User: The target is a TusA family sulfurtransferase from a Candidatus Heimdallarchaeota archaeon, and the binder is a nanobody.

Target sequence: MSNESSEVIGIVIDMTDKECPAVLFELKVSMAKIKVGEILKLITNRPKSQKNIPKWCLNNNHELFLMDSSNGKYIFYIKRKH

Starting design: QVQLQESGGGLVQAGGSLRLSCAASGSISDSYAMGWYRQAPGKEREFVAAIKRDDSTLYADSVKGRFTISRDNAKNTVYLQMNSLKPEDTAVYYCAVIESGVGAQPYWGQGTQVTVSS

Co-folded model of the target and the binder:
């Protein structure tokens, strides 16, 4: 069993200037491309994502590992749980 | 209010090592992470590493395997051990407290300069 506590980023999706439906669709598709336990890094600049992405994670039983709202961007690190 | 004090920056030759420290004072919520960002001249501030209260860590790809973030449970202090330093690691390094709430902004330190000469 691994002794690492380090998380692995499996994919980065840049959804800058994309609307919420397209963002959530790409999030769902891209989550399927990484292994369970890996992190998906999502970049967006839409303020609504601050509510929509955490809600999506809860509804889909994935972990919002970290959210960074600095620099006028919203970066979500989402851990695939299943 | 959280206050952050970085230390440990300096000038080092490529291949060398530095250890940064950040002490936090004040109240920090149970759902926070502490971490490091860096900003090189003419570039946006970028994520380097974070550590959560359960000691889980996350690294940027550019530093993974070379940098190690850790924290002292008895103190509100995080460390960044930087090994195998490269000139592209040259930047001002900022300690941050990163809260996971909606609309939260990180609390930033003043920054410490790291310069890696070739």
């Amino acid at each position: 069993m691994s002794n690492e506590s380090s998380e692995v980023i499996g994919i980065v999706i840049d959804m800058t200037d994309k609307e919420c439906p397209a963002v959530l669709f790409e999030l769902k598709v891209s989550m399927a491309k990484i292994k369970v336990g890996e992190i998906l890094k999502l970049i967006t600049n839409r303020p609504k994502s601050q509510k929509n992405i955490p809600k999506w994670c809860l509804n889909n039983n994935h972990e919002l590992f970290l959210m960074d709202s600095s620099n006028g961007k919203y970066i979500f690190y989402i851990k695939r749980k299943h | 209010q959280v206050q952050l004090q970085e230390s440990g920056g300096g000038l080092v030759q490529a291949g060398g090592s530095l250890r940064l420290s950040c002490a936090a004072s004040g109240s920090i919520s149970d759902s926070y992470a502490m971490g490091w960002y860096r900003q090189a001249p003419g570039k946006e501030r970028e994520f380097v590493a974070a550590i959560k209260r359960d000691d889980s860590t996350l690294y940027a790809d550019s530093v993974k395997g070379r940098f190690t973030i850790s924290r002292d449970n008895a103190k509100n202090t995080v460390y960044l051990q930087m090994n195998s330093l490269k000139p592209e690691d040259t930047a001002v390094y900022y300690c941050a407290v990163i809260e996971s709430g909606v609309g939260a902004q990180p609390y930033w330190g003043q920054g410490t300069q790291v310069t890696v000469s070739s």

How does this design sit?

Expert: All structures and binding outcomes here are computed, not measured. Numbering is sequential along each chain, with no antibody scheme.

The nanobody lies against the target strand running from Glu63 to Asp68. In CDR2, Lys52 forms a salt bridge with target Glu63, Leu58 rests on target Glu7, Ile9, Phe65 and Tyr77, and Tyr59 meets target Ser6. Framework Phe47 and CDR3 Ile98 cover target Leu66, while framework Tyr37 hydrogen-bonds to target Asp68. This design is the current lead until a mutant beats it.

User: What happens with phenylalanine in place of Leu58, asparagine in place of Tyr59 and serine in place of Gly103?

Expert: Predicted affinity decreases. The edits alter the contacts around target Phe65 and Ser6, plus a glycine grazing Gln50 and Met67. The mutant has no reliable pose, so the cause is unclear.

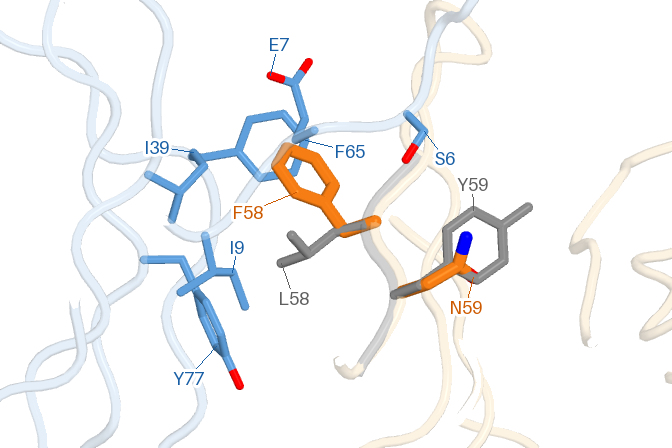
Phe58 and Asn59 overlaid on the earlier pose near target Ser6 and Phe65, with old side chains gray, new ones orange and target residues blue. In every panel, a dashed line is a polar contact in that particular model; the text goes by what most predictions agree on, which may be fewer bonds.

User: And alanine in place of Thr57?

Expert: Predicted affinity is essentially unchanged, so the edit is not kept. The hydrogen bond to target Glu7 survives and another forms to Ser5. These join backbone to backbone, which alanine can also do.

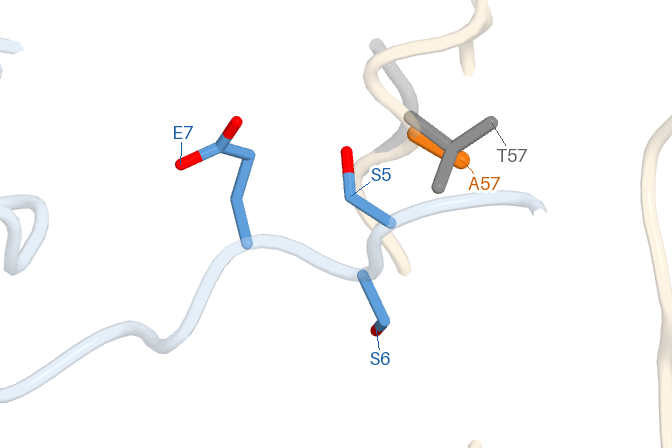
Ala57 beside target Ser5, Ser6 and Glu7.

User: What about lysine in place of Ala50 and arginine in place of Gly103?

Expert: The mutant's predicted affinity decreases, and its placement is uncertain. Both original residues are tiny and only brush the target, at Leu66 and at Gln50 and Met67 respectively. Long, charged replacements may not fit.

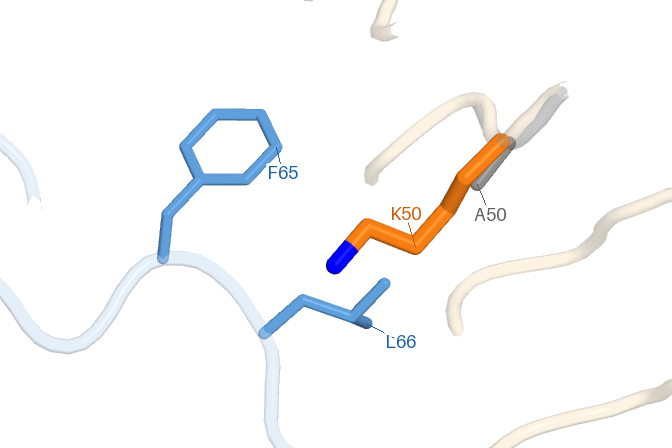
Lys50 overlaid on the earlier pose near target Phe65 and Leu66.

User: Arginine in place of Lys52, leucine in place of Asp55 and aspartate in place of Leu58?

Expert: Predicted affinity decreases, with no dependable pose. Asp55 has no stable contact to lose, and arginine keeps the charge facing target Glu63. Aspartate against the greasy Ile9 and Phe65 of the target is a plausible but unproven culprit.

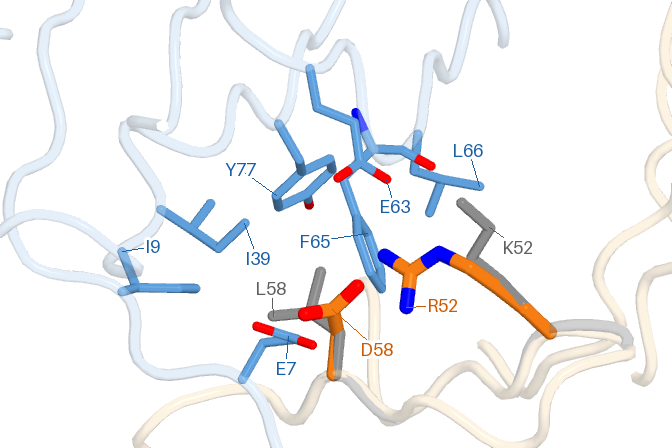
Arg52 and Asp58 overlaid on the earlier pose near target Glu63 and Phe65.

User: How about phenylalanine in place of Ser29?

Expert: Predicted affinity holds steady. Neither residue makes lasting contact with the target from this CDR1 position, and the serine stays.

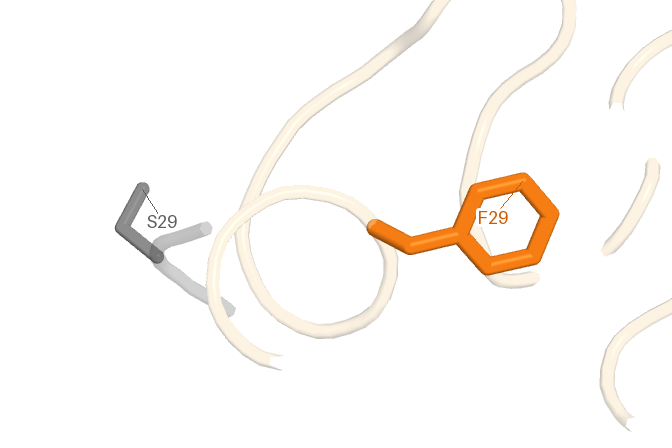
Phe29 with the old binder overlaid and no target residue close enough to draw.

User: Glutamate in place of Ala50, histidine in place of Ile98 and aspartate in place of Gly101?

Expert: Together they decrease predicted affinity. The originals lie by target Leu66 and Met67, where new charges could be costly to bury, but no trustworthy pose confirms that.

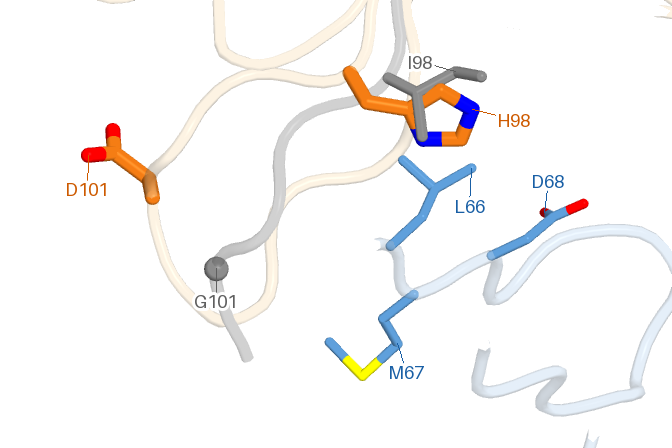
His98 and Asp101 overlaid on the earlier pose near target Leu66, Met67 and Asp68.

User: What about glutamine in place of both Leu58 and Tyr59?

Expert: Predicted affinity decreases, and the model cannot place the mutant securely. Flexible amides may poorly replace the hydrophobic surfaces that meet target Ile9, Phe65 and Ser6.

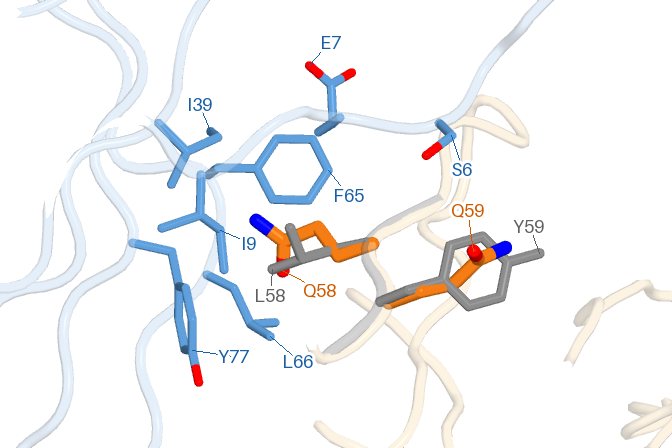
Gln58 and Gln59 overlaid on the earlier pose near target Ser6, Ile9 and Phe65.

User: And just glutamate in place of Tyr59?

Expert: That alone decreases predicted affinity and leaves the pose unresolved. The tyrosine rests on target Ser6, and a negative charge may be unwelcome so near the acidic Glu7.

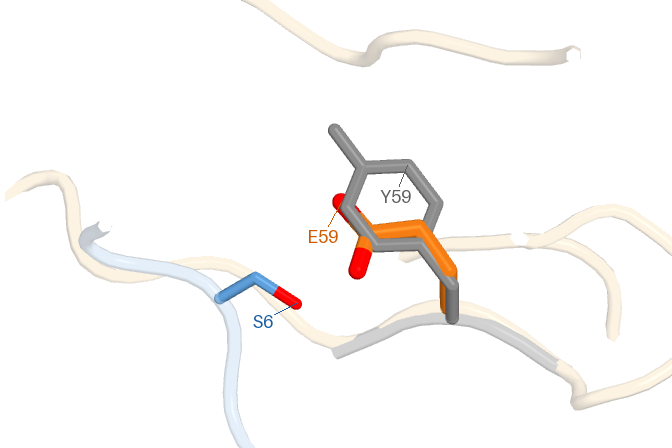
Glu59 overlaid on the earlier pose near target Ser6.

User: Threonine in place of Ala33 and glutamine in place of Ile98?

Expert: Predicted affinity increases sharply, and this mutant becomes the current lead. Where Ile98 leans on target Leu66, Gln98 lies against Met67 and hydrogen-bonds to its backbone. Thr33 grazes target Phe65 as well as Leu66. Binder Gly101 and Gln105 also gain hydrogen bonds, to target Leu64 and Gln50 respectively. Satisfying the strand's exposed backbone probably helps, though the edits share the credit.

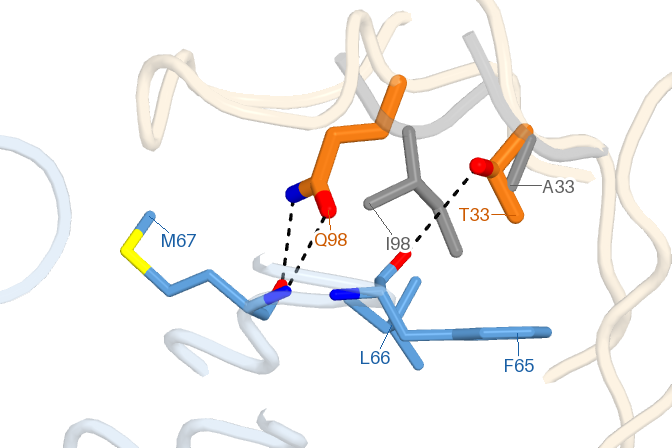
Thr33 and Gln98 near target Phe65, Leu66 and Met67, with the old binder overlaid.

User: What does alanine in place of Thr57 do in this background?

Expert: Here predicted affinity increases, and the current lead takes the edit. Ala57 keeps the backbone bond to target Glu7 but loses the one to Ser5. Elsewhere, binder Ser100 bonds to the backbone of target Phe65 and binder Trp108 meets target Ser70, while the Gly101 bond disappears. The benefit may be indirect, since it depends on the background.

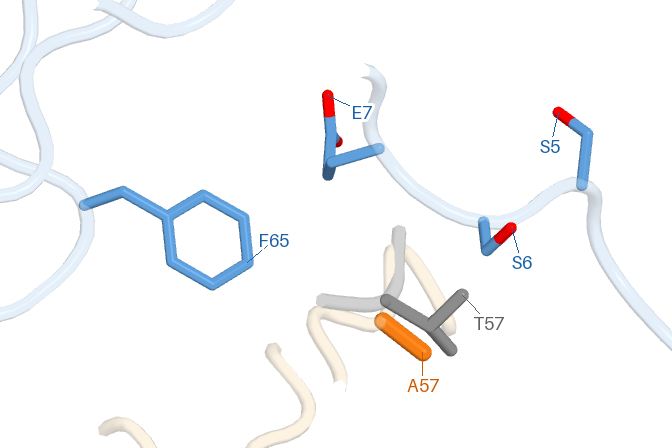
Ala57 near target Ser5, Glu7 and Phe65.

User: Asparagine in place of Ser31, isoleucine in place of Ser100 and glutamate in place of Gln105?

Expert: There is a decrease in predicted affinity. Ile100 touches target Leu64 but lacks the serine's bond to Phe65, and Glu105 gives up the bonds to target Gln50 and Ser69. Position 31 remains out of contact. The lost bonds may not be the whole explanation, as other contacts shift too.

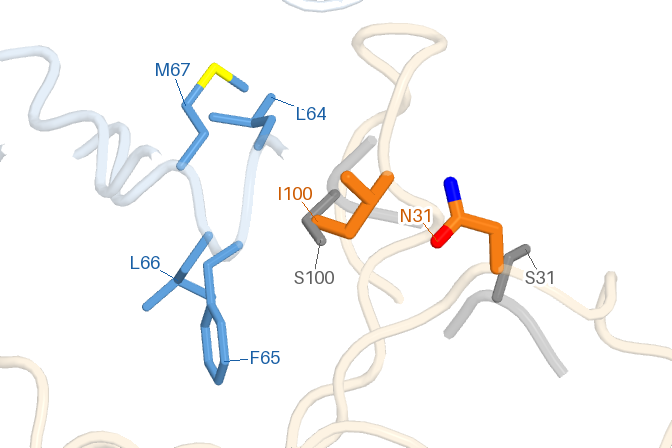
Ile100 and Asn31, with target Leu64 through Met67.

User: Asparagine in place of Tyr32, valine in place of Ala104 and threonine in place of Pro106?

Expert: Predicted affinity increases, and all three join the current lead. Ala104 only skims target Met67, whereas Val104 nestles against both Met67 and the helix residue Pro54. Binder Thr33 gains a bond to the backbone of target Phe65, although Ser100 and Gln105 lose their hydrogen bonds. The added hydrophobic contact is a likely contributor, but positions 32 and 106, without steady contacts, could act through loop shape.

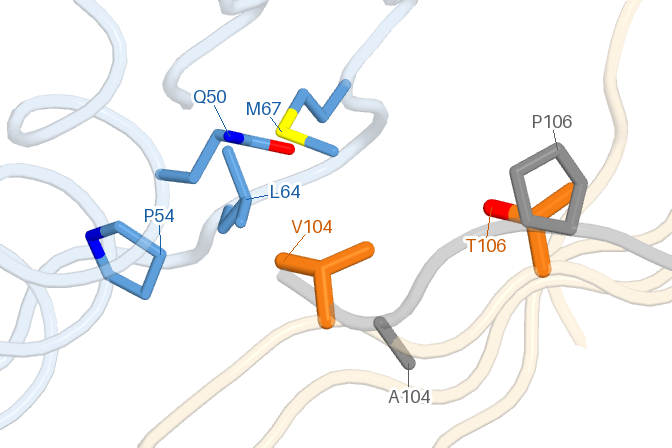
Val104 and Thr106, with target Gln50, Pro54 and Met67.

User: Lysine in place of Ser56, serine in place of Leu58 and asparagine in place of Gly101?

Expert: Predicted affinity decreases steeply, and no convincing pose emerges. The mutant replaces the serine bonded to target Glu7, the leucine covering target Ile9, Phe65 and Tyr77, and a glycine near the target helix. Any of these could matter.

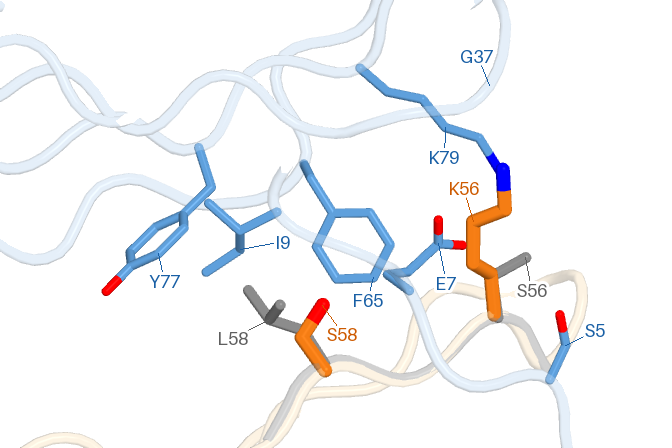
Lys56 and Ser58 overlaid on the earlier pose near target Glu7, Phe65 and Tyr77.

User: Asparagine in place of Leu58, aspartate in place of Tyr59 and leucine in place of Val104?

Expert: The decrease in predicted affinity is large, with the pose again in doubt. A polar residue at 58, an acid near target Ser6 and extra bulk against target Pro54 are all possible causes.

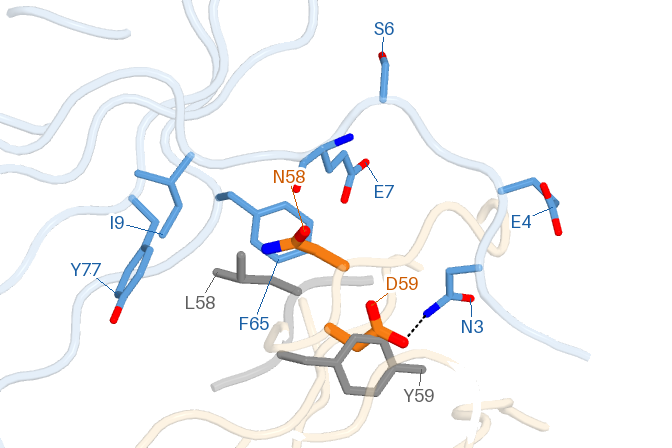
Asn58 and Asp59 near target Ser6, Ile9 and Phe65.

User: Methionine in place of Asp55, asparagine in place of Ala57 and tyrosine in place of Leu58?

Expert: Predicted affinity decreases greatly. Tyr58 meets the same target residues as leucine, Asn57 trades the backbone bond to target Ser5 for a bond to Ser6, and Met55 brushes target Asn3 instead of Ser5. These contacts do not explain so large a drop.

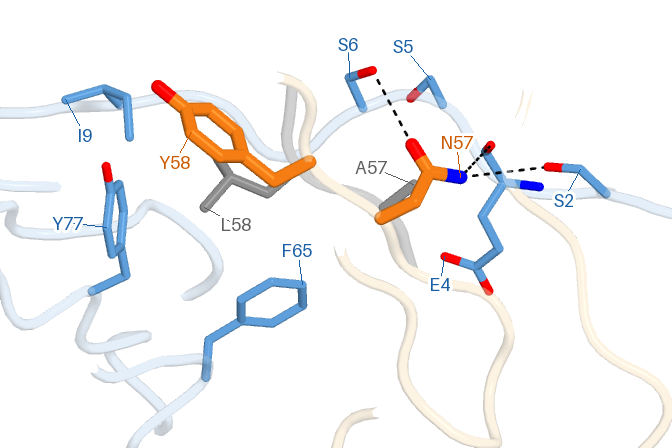
Asn57 and Tyr58 near target Ser6, Ile9, Phe65 and Tyr77.

User: What about methionine in place of Tyr59?

Expert: Predicted affinity hardly moves, so the tyrosine stays. It now only brushes target Ser6, to which Met59 makes a backbone hydrogen bond, while binder Ser56 stops resting on target Glu7. The ring seems dispensable in this background.

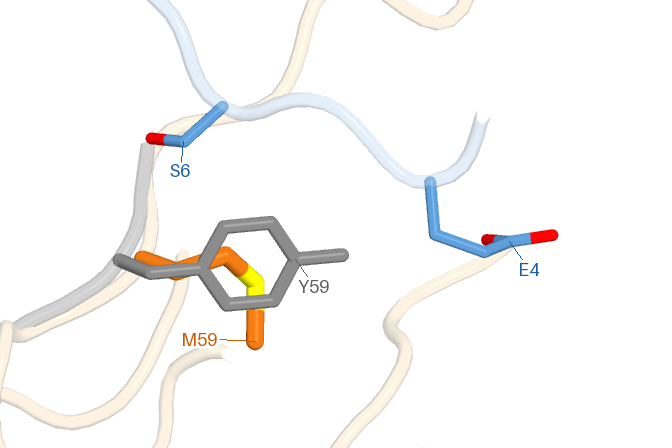
Met59 near target Glu4 and Ser6.

User: Phenylalanine in place of Gln98?

Expert: This edit decreases predicted affinity. The ring spreads across target Leu64 through Met67 but cannot make the glutamine's hydrogen bond. Binder Ala50 and Ser56 also lose their grip on target Leu66 and Phe65 respectively, suggesting that the bulk pushes them away.

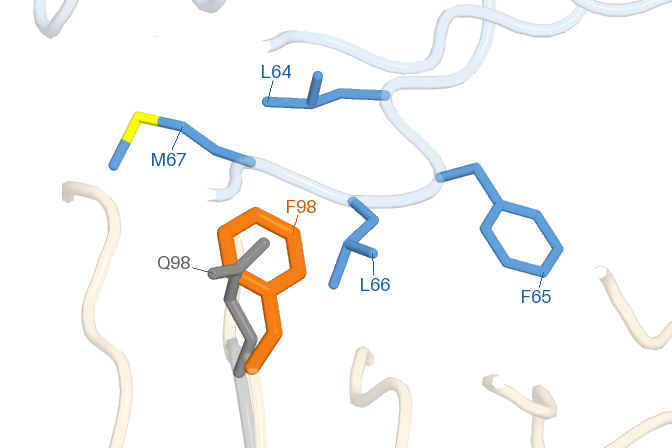
Phe98 against target Leu64 through Met67.

User: And tyrosine in place of Gln98?

Expert: Predicted affinity decreases markedly. Tyr98 lies on target Leu64, Leu66 and Met67, but its hydroxyl does not restore the backbone bond. The same Ala50 and Ser56 contacts vanish, despite a new bond from binder Arg45 to target Asn71. A compact amide apparently suits this spot better than either ring.

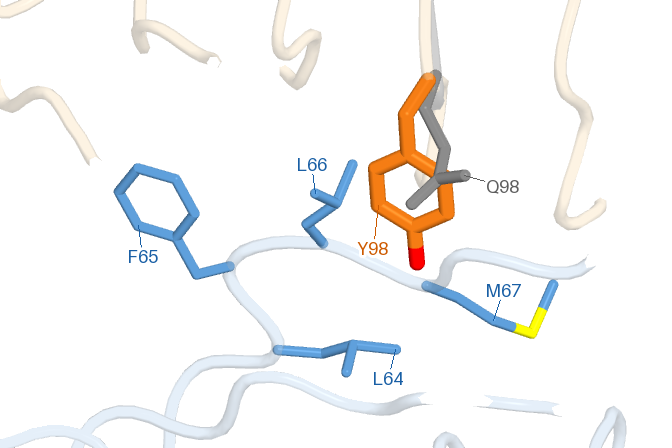
Tyr98 near target Leu64 through Met67.

User: Tyrosine in place of Ser56?

Expert: Predicted affinity decreases. Tyr56 rests on target Ser5 and Glu7, but loses the serine's hydrogen bond to Glu7 and its contact with Phe65. A small hydroxyl side chain probably fits better.

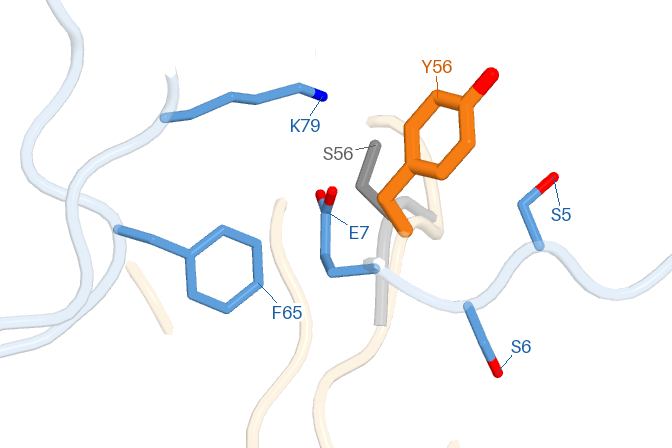
Tyr56 near target Ser5, Glu7 and Phe65.

User: Which design comes out best overall?

Expert: The one carrying Asn32, Thr33, Ala57, Gln98, Val104 and Thr106. Its predicted affinity is far above that of the starting design, and its interface is modelled with confidence.

Final design: QVQLQESGGGLVQAGGSLRLSCAASGSISDSNTMGWYRQAPGKEREFVAAIKRDDSALYADSVKGRFTISRDNAKNTVYLQMNSLKPEDTAVYYCAVQESGVGVQTYWGQGTQVTVSS

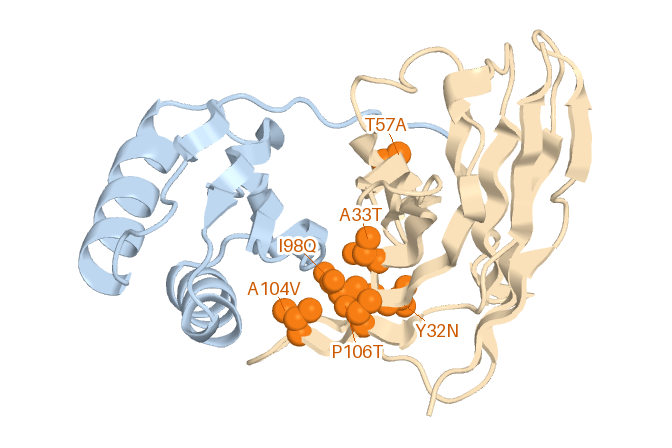
The final complex, with the target pale blue, the binder pale orange and side chains that differ from the start as orange spheres.

User: So what does this target want from a binder?

Expert: The predictions favor polar partners for the backbone of its strand, surrounded by modestly sized hydrophobic groups. Binder Gln98 bonds to target Met67 and binder Thr33 to target Phe65, while binder Phe47 and Ala50 cover target Leu66, and Val104 sits against target Pro54 and Met67.

In CDR2, the favored design has small residues at 56 and 57, bonding to target Glu7, and a positive Lys52 opposite target Glu63. Leu58 covers target Ile9, Phe65 and Tyr77. Every mutant replacing it fares worse, though none changes it alone. Framework Tyr37, Glu44 and Arg45 complete the interface at target Asp68, Asn71 and Ser70.

The predictions argue against aromatic rings at 98, tyrosine at 56 and glutamate at 59. Less certainly, because they appear only in combinations, they also disfavor charges at 50 and polar residues at 58.